The target is antibiotic biosynthesis monooxygenase from Mycobacterium.

Target sequence: MSVTVILELRFKPEEVAAGRELMGRALQDTRAFDGNLRTDVLIDEDDEAHWLIYELWESVDADEAYRRFRAGEGKLTQLPPLLAAPPVKTRYTTSDV

Starting nanobody, numbered sequentially along the chain: QVQLQESGGGLVQPGGSLRLSCAASGFFFRYAGMSWVRQAPGEGREWVSYIGGISGKIYYADSVKGRFTIARDNVKNTLYLLMDSLKSDDTAVYYCARRGPLPPGPSYLSSYDVWGQGTQVTVSS

All structures and binding effects here are computed rather than measured, and they may be mistaken.

Taken alone, the R30K variant is predicted to bind the target about as tightly as the starting nanobody. Arg30, in the binder's CDR1, forms a salt bridge with target Glu73, and lysine keeps it, so either positive side chain seems to serve. Binder Tyr50 also picks up a hydrogen bond to target Asp34. The starting sequence remains the working design.

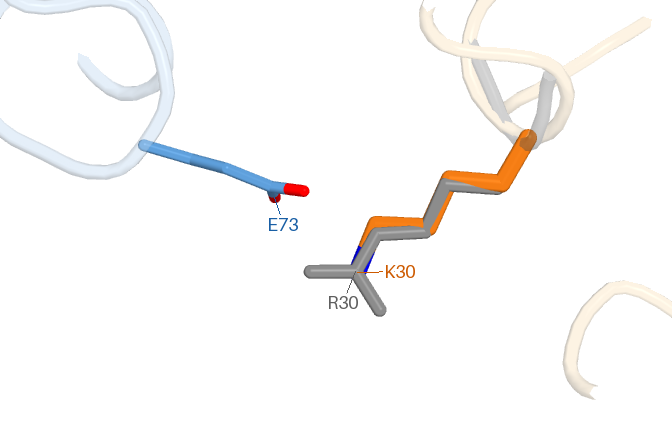
R30K beside target Glu73, with the old side chain in gray, the new one in orange and the target in blue. Each close-up shows one of several predicted models, with close polar atoms joined by dashes; the text follows the consensus of the predictions, so the two can differ.

There is reason to expect that L102V, in CDR3, makes binding neither stronger nor weaker. Leucine only grazes target Leu37, as does the shorter valine. Binder Pro103 settles against Leu37, while the Arg30 salt bridge to target Glu73 disappears. The change is not kept.

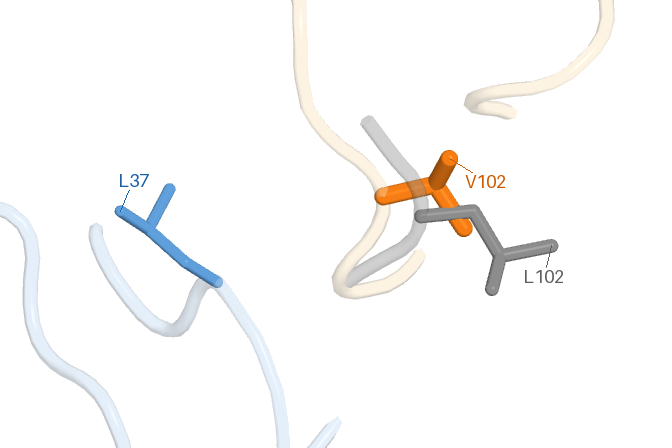
L102V near target Leu37.

Introducing F28P + R30K + I54P + S55N into CDR1 and CDR2 sharply decreases predicted affinity. In the working design, Phe28 lies against target Asp29, Phe69 and Glu73, Ile54 rests on target Phe33, Asp34 and Ala65, and Ser55 hydrogen-bonds to Asp34. The variant cannot be placed reliably on the target, so there are no new contacts to tell us which change does the damage.

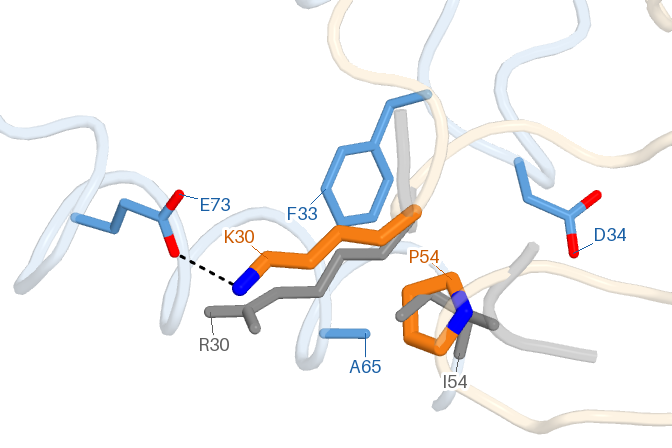
I54P and R30K with target Phe33, Asp34, Ala65 and Glu73.

With S55N by itself, the modelled interaction is essentially unaffected. Ser55 bonds to target Asp34 through both backbone and side chain. Asparagine keeps the backbone bond, but its longer side chain bonds to target Glu58, and binder Tyr50 gains a bond to Asp34. It looks like an even trade, and serine stays.

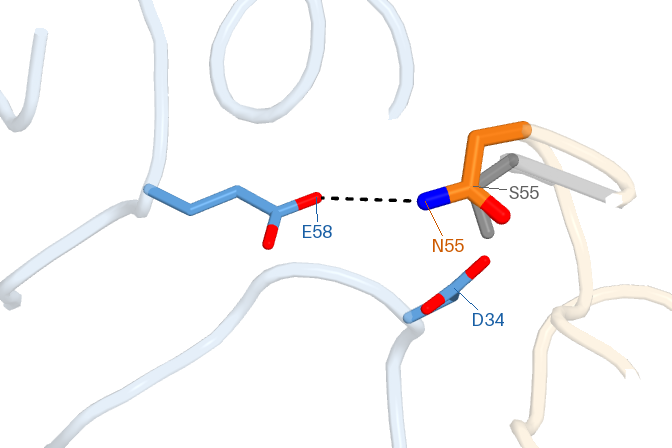
S55N with target Asp34 and Glu58.

The Y31G variant is expected to bind far less tightly than the working design. Binder Tyr31, in CDR1, nestles against target Phe33 and Phe69, offers its hydroxyl to Glu73 and pairs its backbone with that of Asp34. With glycine, no convincing binding mode emerges. Removing the ring and hydroxyl, and loosening the backbone as well, probably takes away a central anchor.

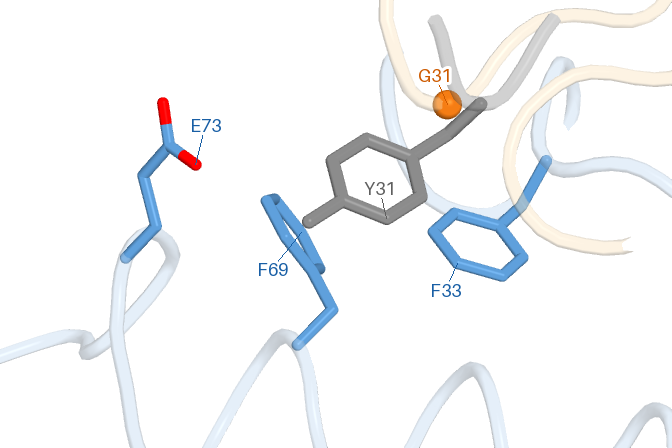
Y31G with target Phe33, Phe69 and Glu73.

We can expect P101S, in CDR3, to make binding stronger. Proline leans on target Arg31 and Leu37 but has no backbone NH or hydroxyl to offer. Serine retains those contacts, makes a main-chain hydrogen bond with Arg31, and both touches and hydrogen-bonds to target Asn36. These polar contacts are the likely source of the gain. The bond from binder Tyr50 to target Asp34 appears too, but it has already turned up without benefit. P101S enters the working design.

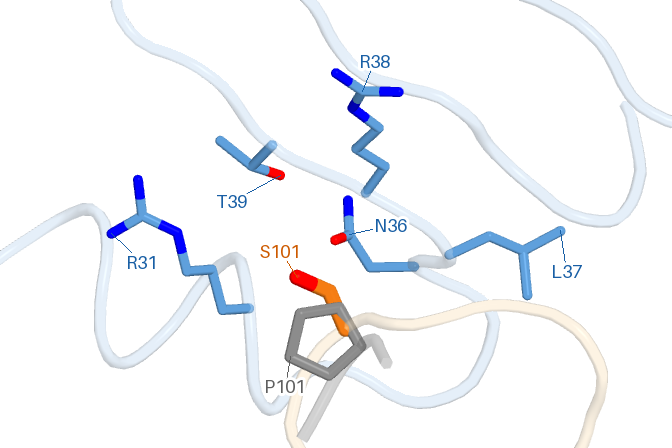
P101S with target Arg31, Asn36, Leu37, Arg38 and Thr39.

Introducing P103L greatly lowers computed affinity. Binder Pro103 only brushes target Leu37, yet the leucine variant has no dependable placement. So small a contact does not explain the loss. Proline may be holding CDR3 in shape, or leucine may be too bulky here.

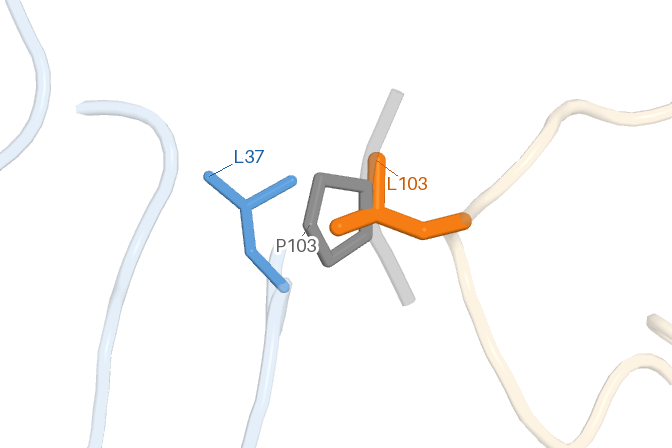
P103L near target Leu37.

The predicted interaction between the target and the G53P variant suffers badly. Gly53, in CDR2, hydrogen-bonds through its backbone to target Asp34, and with proline the complex is no longer well defined. Proline lacks the amide hydrogen and forbids many backbone angles open to glycine, and either difference could spoil the loop's fit around Asp34.

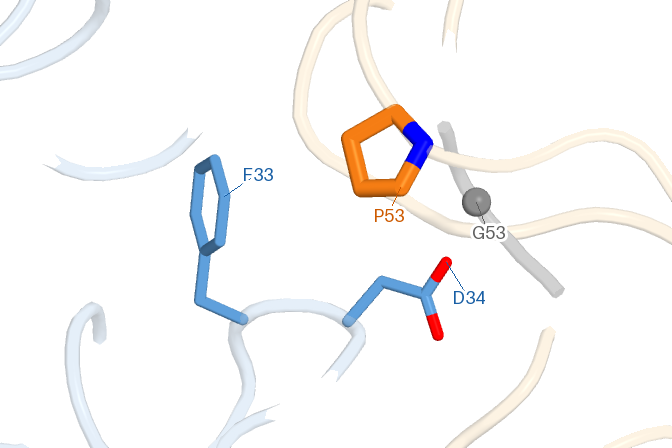
G53P with target Phe33 and Asp34.

The F28W + Y31P + A32Y + S101G variant is predicted to bind much more weakly than the working design. It enlarges binder Phe28, removes the Tyr31 ring, puts a large aromatic where binder Ala32 scarcely reaches the target, and strips off the Ser101 hydroxyl. No trustworthy pose results. Given Y31G, losing the tyrosine could be enough, but the four effects cannot be separated.

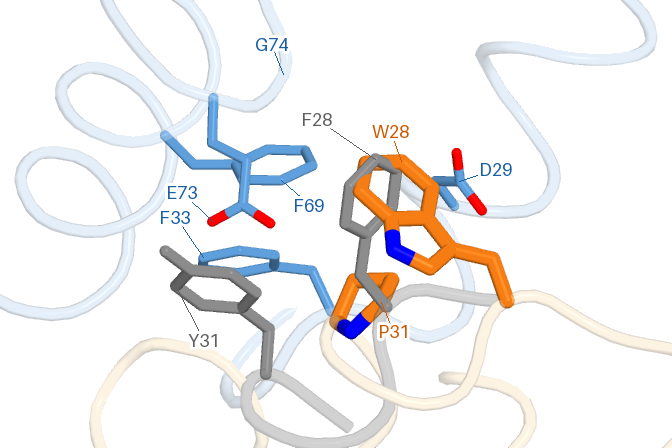
Y31P and F28W with target Asp29, Phe33, Phe69, Glu73 and Gly74.

There is reason to expect that P103A makes binding weaker. Alanine skims target Leu37 just as proline does, but binder Ser101 loses its packing on Leu37 and gains a backbone bond with target Arg38, suggesting that the loop shifts. Since a small replacement also hurts, though less than leucine, the proline ring probably matters for CDR3 shape. Pro103 stays.

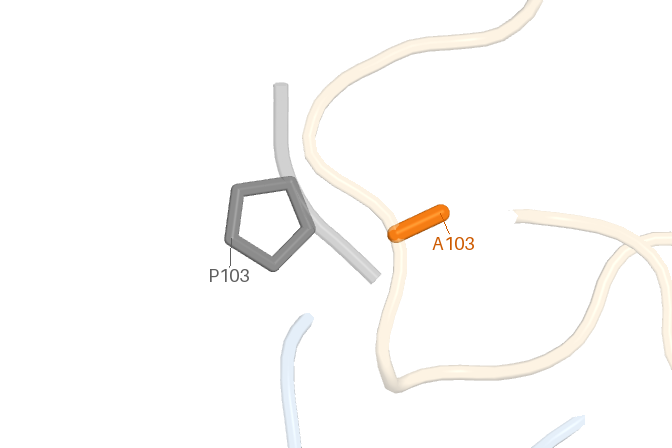
P103A, with the old binder superimposed on the new pose.

Introducing I54P into the binder greatly increases its predicted affinity. Ile54 sits on target Phe33 and Ala65 and makes a backbone hydrogen bond to Asp34. Proline gives up that bond and packs against all three, while binder Arg30 loses its salt bridge. The contacts hardly account for so large a gain, so perhaps the ring fixes CDR2 in a shape that suits this surface. I54P is carried forward. In the earlier combination containing it, suspicion now falls on F28P, the only member not examined alone, although the changes could also interfere with one another.

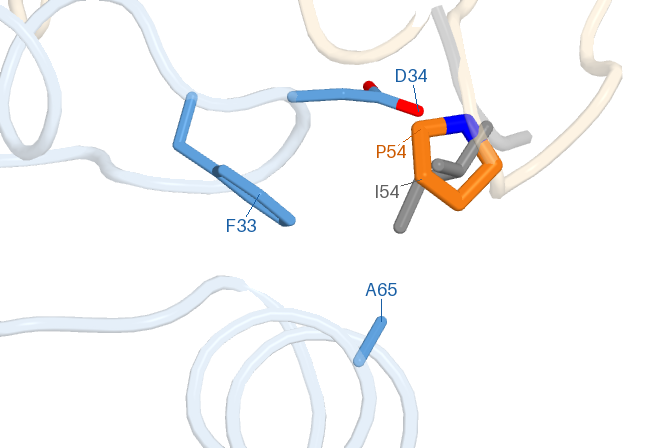
I54P with target Phe33, Asp34 and Ala65.

With G53Q + R99K + S101T + L102F, the modelled interaction suffers heavily. Gln53 keeps the backbone bond to target Asp34, Lys99 bonds to the backbone of target Arg31, Phe33 and Asn36, and Phe102 packs and pairs backbones with target Leu37. Thr101, however, rests on target Arg38 and loses the serine's hydrogen bonds. That loss, or strain from replacing Gly53, may outweigh the added contacts, but neither is isolated.

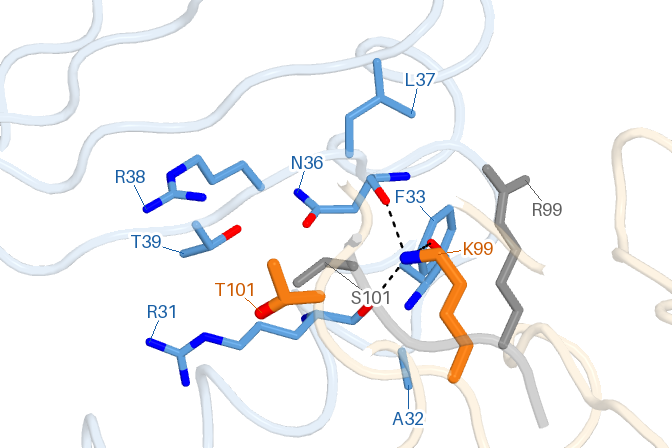
S101T and R99K with target Arg31, Ala32, Phe33 and Asn36 through Thr39.

Taken together, G100D + L102Y + Y108N + D113T is predicted to give tighter binding than the working design. All four lie in CDR3. Asp100 lightly touches target Arg31 and Ala32, where glycine grazed Arg31 and Asn36, and Tyr102 stays at the edge of target Leu37. Positions 108 and 113 make no lasting target contact before or after. The binder's Arg30 salt bridge returns, but the contacts offer no clear explanation. Attraction between Asp100 and target Arg31 is possible, as is an effect on loop shape. All four changes are carried forward.

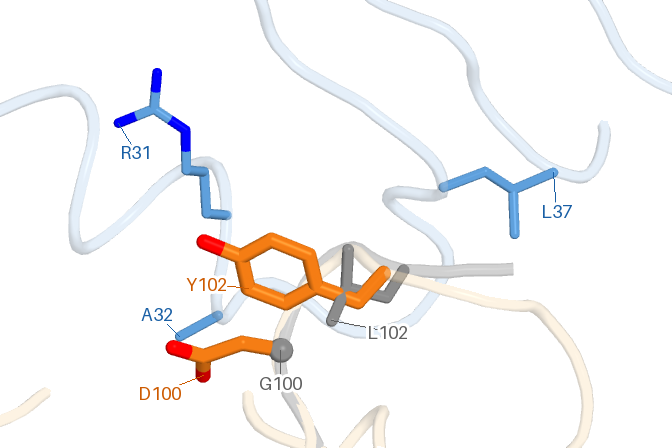
G100D and L102Y with target Arg31, Ala32 and Leu37.

P54R is expected to make binding much weaker. Arginine still meets target Phe33 and Asp34, adds hydrogen bonds to Asp34 and a salt bridge to Glu58, and contacts Ala62 in place of Ala65. The extra polar contacts apparently cannot make up for losing a compact, rigid residue on the nonpolar patch formed by Phe33 and Ala65. A long, charged side chain is also costly to immobilize and strip of water.

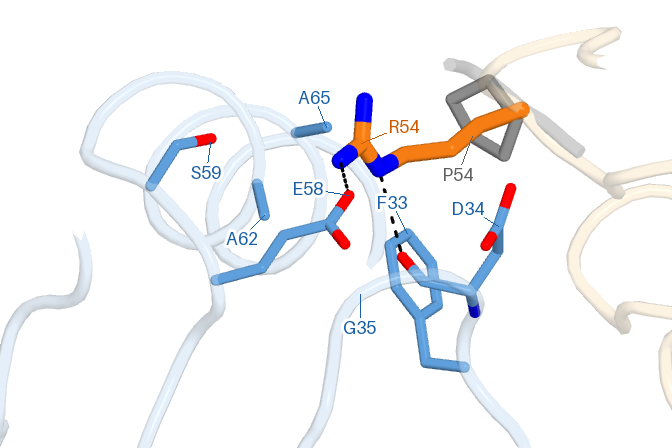
P54R with nearby target residues, including Phe33, Asp34, Glu58, Ala62 and Ala65.

Introducing P54I + D100G + S101P + Y102L, which restores four starting residues, steeply decreases computed affinity. Ile54 now barely reaches target Asp34, and Pro101 touches target Arg31 without the serine's hydrogen bonds. Gly100 stays marginal, while Leu102 packs against target Leu37. The loss agrees with the earlier single changes at 54 and 101, but says little about 100 or 102 individually.

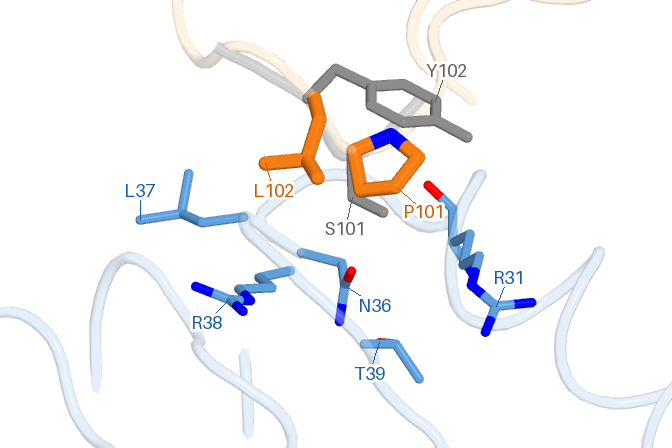
S101P and Y102L with target Arg31 and Asn36 through Thr39.

The predicted interaction with the Y31W + G52K + K57I + R98M variant suffers severely. Tryptophan lacks the hydroxyl that Tyr31 offers target Glu73, and lysine adds bulk where Gly52 lies beside target Asp34. Isoleucine cannot form Lys57's salt bridge to target Glu58, and methionine replaces an arginine that rests on target Ala32. With no credible complex to inspect, any of these could be responsible, and none is kept.

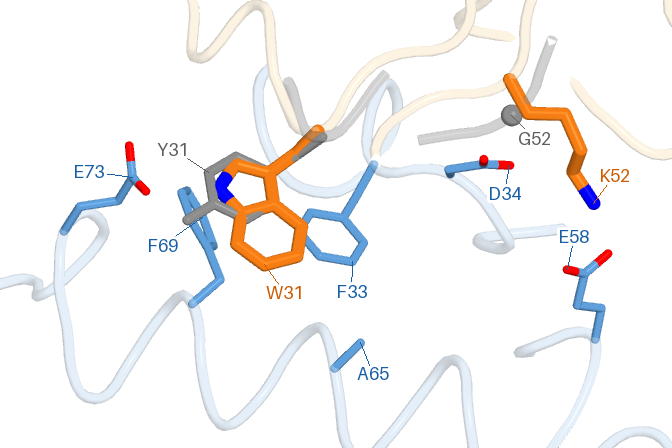
Y31W and G52K with target Phe33, Asp34, Glu58, Ala65, Phe69 and Glu73.

The best design overall carries I54P + G100D + P101S + L102Y + Y108N + D113T. Its interface is modelled with confidence, and it is predicted to bind far better than the starting nanobody.

Final sequence: QVQLQESGGGLVQPGGSLRLSCAASGFFFRYAGMSWVRQAPGEGREWVSYIGGPSGKIYYADSVKGRFTIARDNVKNTLYLLMDSLKSDDTAVYYCARRDSYPPGPSNLSSYTVWGQGTQVTVSS

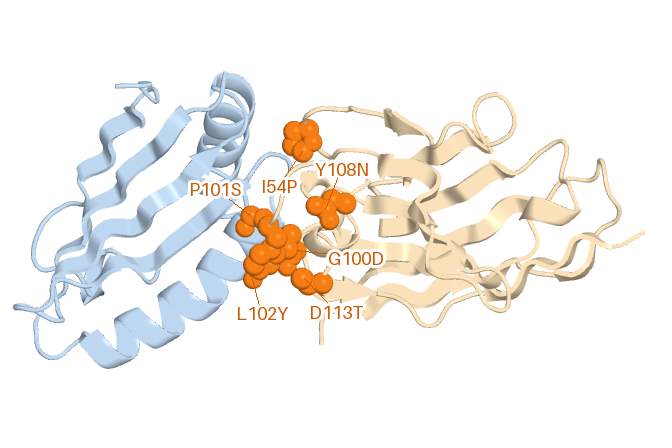
The final complex, with the target in pale blue, the binder in pale orange and the side chains that differ from the start as orange spheres.

Against this target, the predictions favor an aromatic CDR1, with Tyr31 against target Phe33, Phe69 and Glu73, and probably Phe28 alongside. In CDR2 they favor a rigid proline at 54 over isoleucine or arginine, while Tyr50, Gly53 and Ser55 hydrogen-bond to target Asp34 and Lys57 pairs with target Glu58. In CDR3 they favor a small, polar serine at 101 that bonds to target Arg31 and Asn36, and a proline at 103. Binder Asp100, Tyr102, Asn108 and Thr113 are supported only as a group. There is some latitude at 30, 55 and 102, where lysine, asparagine and valine, respectively, are tolerated.

The predictions argue against removing the ring at binder position 31, putting proline at 53, placing a long, charged residue at 54 or replacing Pro103. Proline has to be judged site by site, since it is favored at 54 and 103 and disfavored at 53 and 101. Extra hydrogen bonds and salt bridges do not by themselves improve predicted binding, which seems to depend at least as much on how well the loops fit.